Designing a nanobody against UreE

The target is urease accessory protein UreE from Gammaproteobacteria: MIRLTRKSDQAVDTGVSLTLTYDQRIRSRLRVLLDDGREAGIFLERGICLRDGDSLISEDGLAVRVRAGDEALSCVRCDDPLLFARACYHLGNRHVALQIGPGRLSYPHDHVLDAMLRGLGLEVGLEQAPFEPEPGAYGAGHHAHDHRHHHDG

The binder starts as this nanobody, numbered sequentially along its chain: QVQLVESGGGSVQAGGSLRLSCVASGDTEFSLDWGWFRQAPGKEREGVAALGDSDGNTYYADSVKGRFTVSLDNAKNTVYLQMNSLKPEDTALYYCAATEEYIRDWTKESEYDYWGQGTQVTVSA

All structures and binding outcomes here come from computation, not experiment.

We begin with N57→F and T58→A in the binder's CDR2. N57 has no steady target contact, and T58 only grazes target R148. In this variant, the predicted interaction is greatly weakened. No reliable pose emerges, so the contacts offer no explanation, and the starting sequence remains the working design.

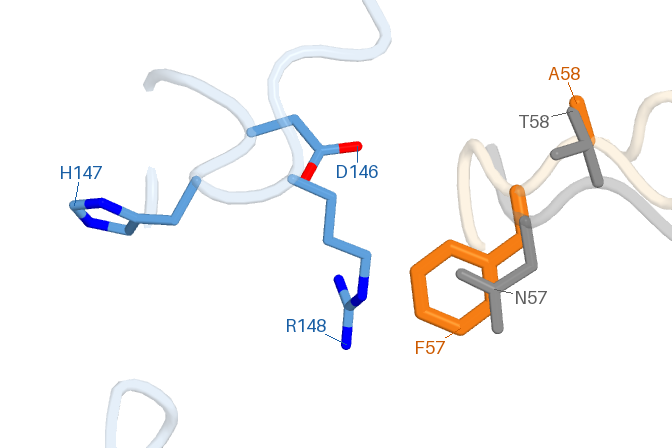
Binder N57→F and T58→A near target D146, H147 and R148, with old side chains gray, new ones orange and target residues blue. Throughout, dashed lines are the polar contacts of just the one model drawn; a bond that most other predictions lack is treated as absent in the text.

Next, N57→I is paired with Y102→P in CDR3, where the tyrosine rests against target D23. There is reason to expect that the pair makes binding stronger. The pose shifts: I57 packs on target H150, P102 on target D23 and R27, and binder S31 also settles against R27. Proline may stiffen the loop while fitting closely, though either mutation could supply the gain. This becomes the working design.

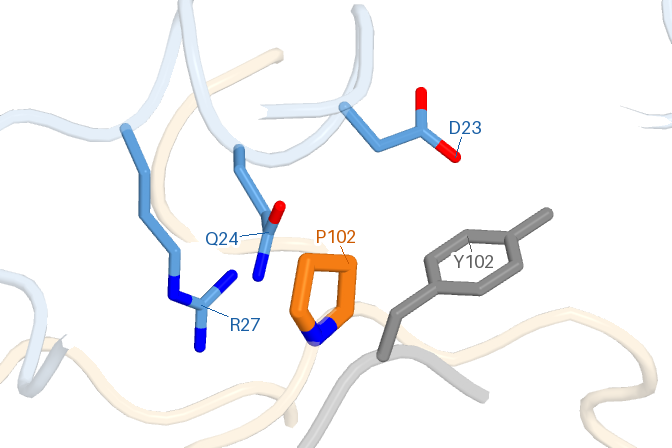
Binder Y102→P beside target D23, Q24 and R27.

Now take D53→Y with E101→P. Binder D53 holds target R46 through a salt bridge and a backbone hydrogen bond, while E101 brushes target Q24 and R27. The prediction flags a possible affinity loss. In a shifted pose, Y53 lies against target D23 and R27, and P101 against R27 and L30. Both links from position 53 to R46 vanish, as do the backbone hydrogen bonds from binder S31 and E100 to R27. The new packing probably cannot replace these polar links, and neither mutation is kept.

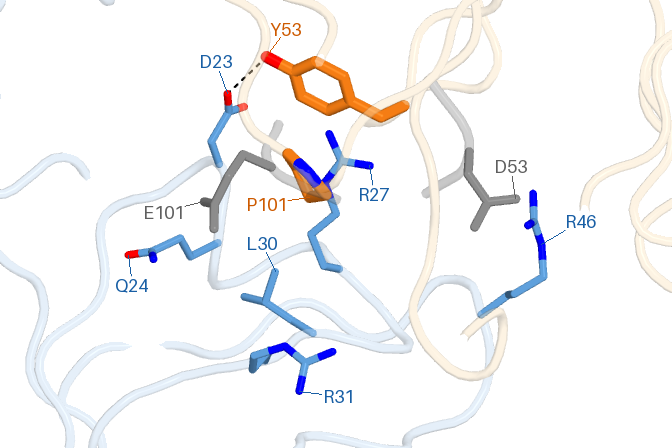
Binder D53→Y and E101→P among target D23, R27, L30 and R46.

G56→F and P102→W both introduce large rings. Binder G56 scarcely meets target H145, and P102 sits against target D23 and R27. The modelled interaction is weakened. F56 packs on target R46 and H143, W102 hydrogen-bonds to D23, and binder R104 reaches the backbone of target H109. However, position 102 leaves R27, and binder F30 loses target G41. The added bulk may pull the binder from a better seat, so the working design stands.

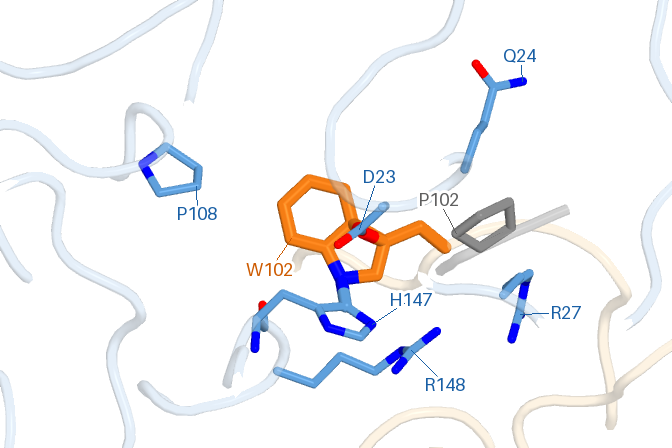
Binder P102→W with target D23, Q24 and R27.

Consider S54→G with I57→R. Binder S54 leans on target R27, and I57 on target H150. We can expect binding to be neither stronger nor weaker. G54 only skims target I26 and R27, while R57 hydrogen-bonds to the backbone of target H95. Binder S31 loses its packing on R27, and E100 its hydrogen bond there. Gains and losses may cancel, and the variant is not adopted.

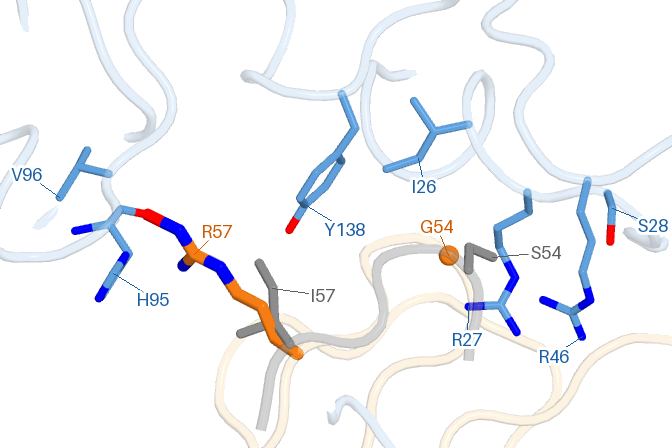
Binder S54→G and I57→R near target I26, R27 and H95.

S31→K comes with Y59→L. Binder S31, in CDR1, hydrogen-bonds to target R27, S28 and R29, including a backbone-to-backbone bond with R29, while Y59 packs on target H150. The computed result flags a possible large affinity loss. The variant has no dependable pose and is dropped. Lysine would put a long, positive side chain between two target arginines, a plausible source of repulsion, although Y59→L may also contribute.

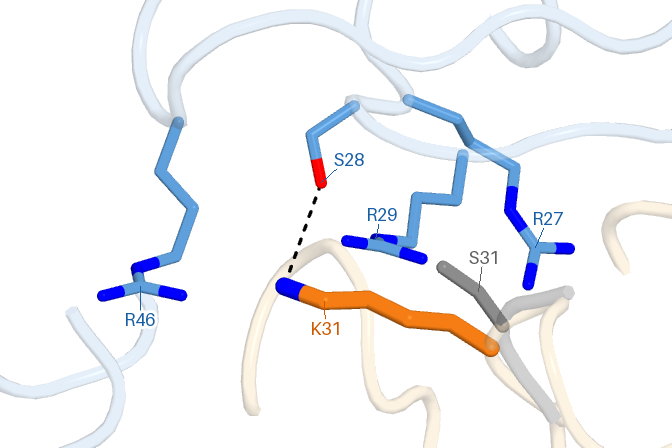
Binder S31→K beside target R27, S28, R29 and R46.

S31→N changes the same hydrogen-bonding serine, this time with E100→F. Binder E100 forms a salt bridge with target R31 and a backbone hydrogen bond to target R27. The interaction is predicted to weaken. N31 retains the bonds to target R27, S28 and R29, whereas F100 makes only glancing contact with target R27 and L30. The lost glutamate contacts are therefore the likelier cause, and the working design is unchanged.

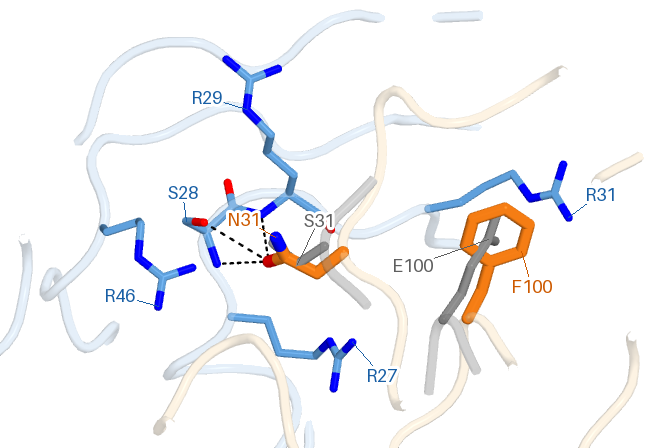
Binder S31→N and E100→F with target R27, S28, R29 and R31.

We turn to F30→Y and E101→K. Binder F30 nestles among target M1, R29, L30, R31, G41 and F43, while E101 lightly touches target Q24 and R27. There is reason to expect weaker binding. Y30 loses M1 and G41, binder E29 loses a backbone hydrogen bond to target R29, and K101 just grazes R27. The hydroxyl may fit this snug site poorly, or the lysine may be unwelcome near arginine. Both mutations are set aside.

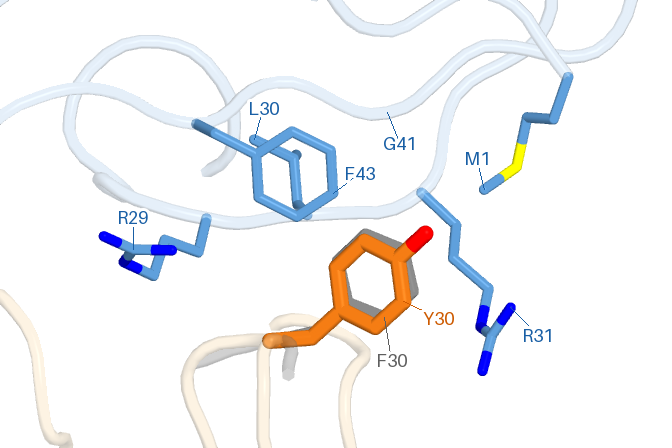
Binder F30→Y among target M1, R29, L30, R31, G41 and F43.

Next come S31→E and G56→F, replacing the serine bonded to target R27, S28 and R29 and the glycine at the edge of target H145. The prediction flags this pair as possibly neutral for affinity. E31 preserves the hydrogen bonds but forms no salt bridge, F56 hardly reaches target R46, and binder P102 adds packing on target Q24. Glutamate appears tolerated here, but the variant is not carried forward.

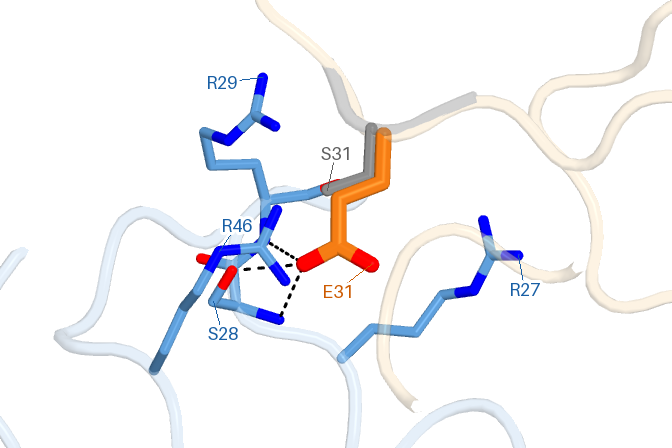
Binder S31→E with target R27, S28, R29 and R46.

D53→E is combined with S54→G. The binder's aspartate is anchored to target R46, and its serine rests on target R27. The modelled interaction is preserved. E53 keeps the salt bridge without the backbone hydrogen bond, G54 makes little contact, and binder T28 gains a backbone hydrogen bond to target R29. Set against the tyrosine variant, this suggests that charge matters more than exact length at 53. The working design stays.

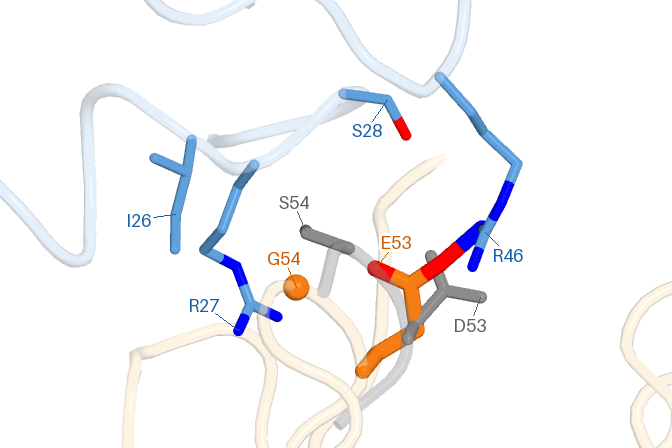
Binder D53→E and S54→G near target I26, R27 and R46.

Y59→F and E101→D alter a binder tyrosine that packs on target H150 and a glutamate that skirts target Q24 and R27. Binding is expected to be about as strong as before. F59 has no lasting target contact, and D101 remains at the fringe of R27. The tyrosine's contact with H150 therefore seems dispensable. Neither mutation is retained.

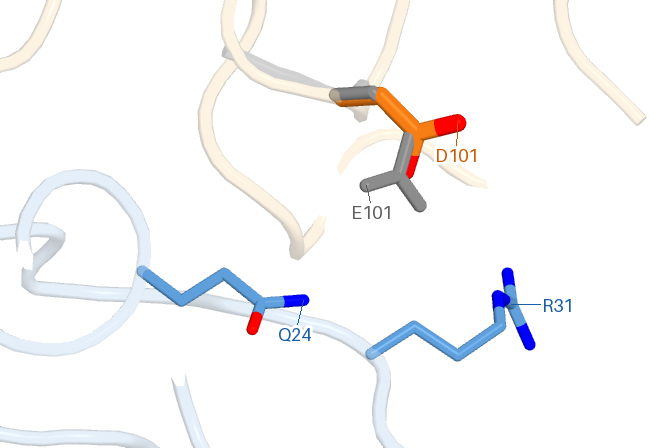
Binder E101→D near target Q24 and R31.

Now consider E100→W with P102→E. Binder E100 pairs with target R31 and bonds to R27, while P102 packs on target D23 and R27. The prediction flags a possible severe affinity loss. No credible pose is found, so any reason is tentative: tryptophan cannot make the R31 salt bridge, and glutamate at 102 could repel D23. The pair is discarded.

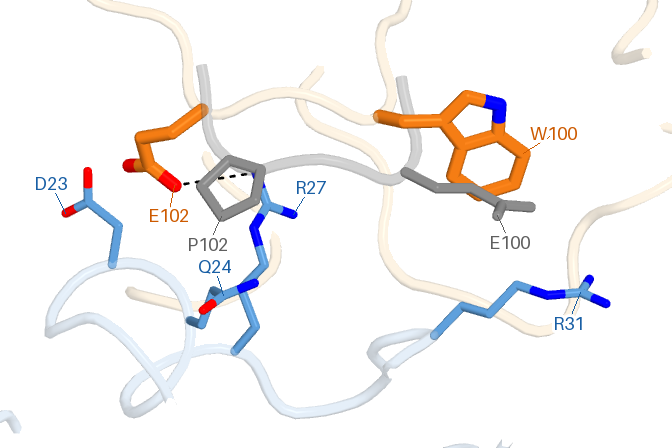
Binder E100→W and P102→E with target D23, Q24, R27 and R31.

S31→Y and S54→V replace two binder serines, the first bonded along target R27, S28 and R29, the second resting on R27. The computed interaction is much weakened, and the variant finds no convincing pose. Tyrosine may be too bulky where the two backbones meet, though the branched valine could also interfere. We keep the working design.

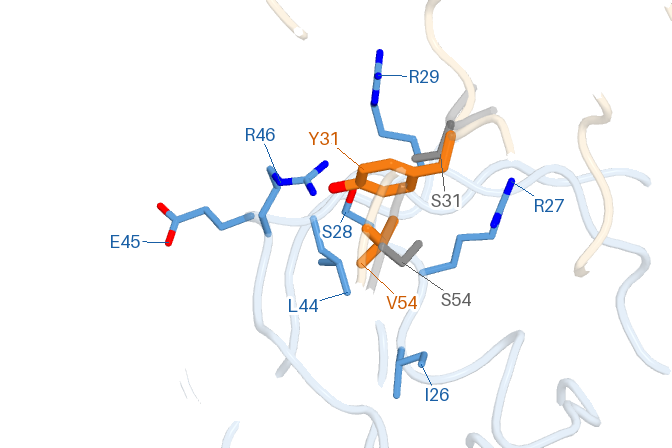
Binder S31→Y and S54→V, laid onto the working design's pose, near target I26, R27, S28, R29 and R46.

S31→D is tried with G52→R. Binder S31 has its hydrogen bonds to target R27, S28 and R29, while G52 makes no steady target contact. There is reason to expect stronger binding. D31 maintains those bonds and adds a salt bridge with target R29, and R52 forms another with target D23. As the pose shifts, binder P102 gains target Q24 and E100 loses its hydrogen bond to R27. Two complementary charge pairs plausibly explain the gain, though their shares cannot be separated. This becomes the working design.

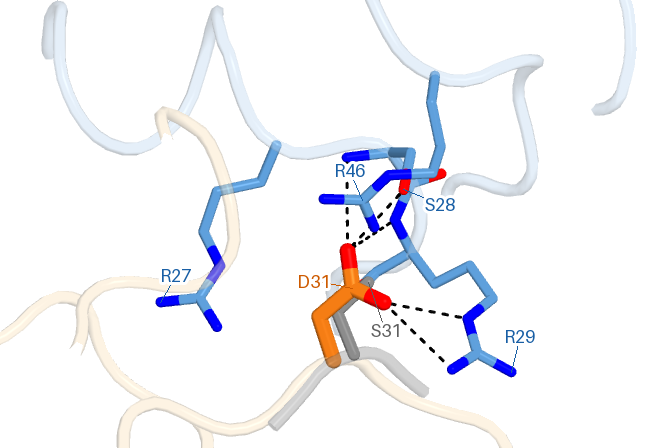
Binder S31→D beside target R27, S28, R29 and R46.

D55→N and D113→S each remove a negative charge from the binder. D55 just brushes target I26, and D113 has no stable target contact. The prediction flags little or no change in affinity. N55 grazes target I26 and H149, while S113 still has no partner. These charges probably matter little because neither was paired with the target. The mutations are not taken up.

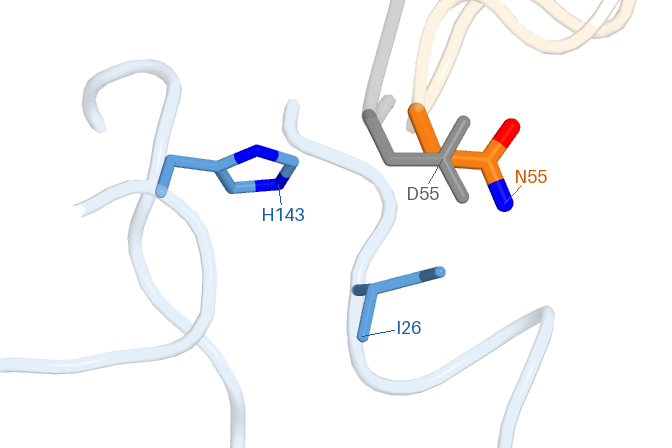
Binder D55→N near target I26 and H143.

E101→K is paired with P102→D. Binder E101 lightly contacts target Q24 and R27, and P102 lies against target D23, Q24 and R27. In this variant, the predicted interaction is weakened. D102 gains a salt bridge with R27 but sits close to the like-charged D23, while K101 scarcely touches R27. Binder R52 loses its bridge to D23, and D31 its backbone hydrogen bond to R27. Repulsion and these losses probably outweigh the new bridge, and the lysine may add to the cost. The working design stands.

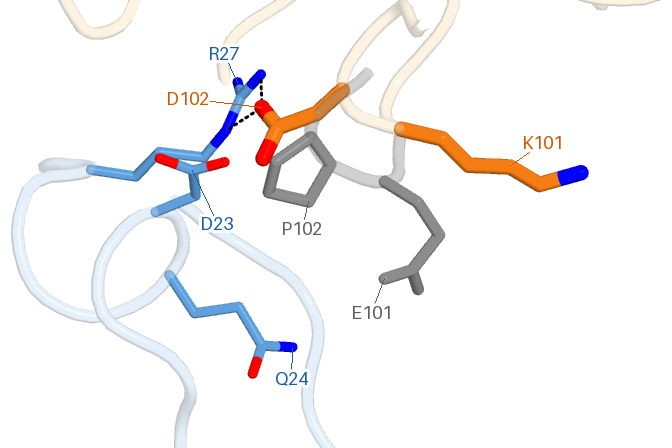
Binder P102→D and E101→K with target D23, Q24 and R27.

The best design overall carries S31→D, G52→R, N57→I and Y102→P. It is predicted to bind far better than the start, with moderate confidence in the modelled interface.

Its sequence is: QVQLVESGGGSVQAGGSLRLSCVASGDTEFDLDWGWFRQAPGKEREGVAALRDSDGITYYADSVKGRFTVSLDNAKNTVYLQMNSLKPEDTALYYCAATEEPIRDWTKESEYDYWGQGTQVTVSA

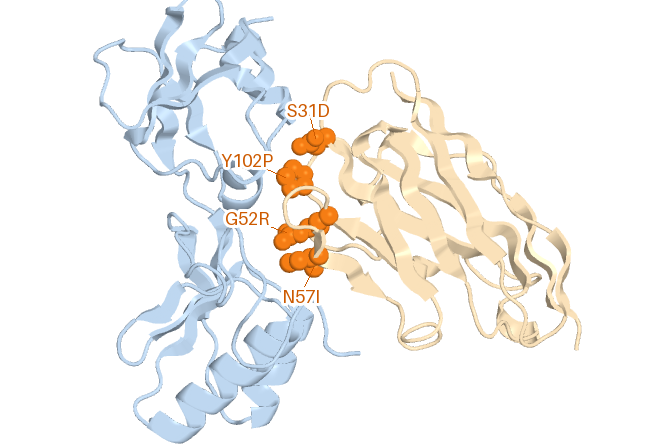
The final complex, with the target pale blue, the binder pale orange and side chains that differ from the start shown as orange spheres.

On this arginine-rich target surface, the predictions favor binder acids with specific partners: E29 with target R3, D31 with R29, D33 with R27, D53 (or glutamate) with R46, and E100 with R31. Target D23 invites the opposite charge, supplied by binder R52. They also favor phenylalanine at binder position 30, nestled among target M1, L30, G41, F43 and nearby arginines, and a compact proline at 102 against target D23, Q24 and R27. Position 31 suits a modest polar or acidic side chain that preserves the hydrogen bonds along target R27, S28 and R29.

The predictions argue against lysine or tyrosine at binder position 31, aromatic rings replacing the acids at 53 and 100, lysine or proline at 101, and acids or tryptophan at 102. Because every variant changes two residues, these preferences remain inferences from pairs of mutations.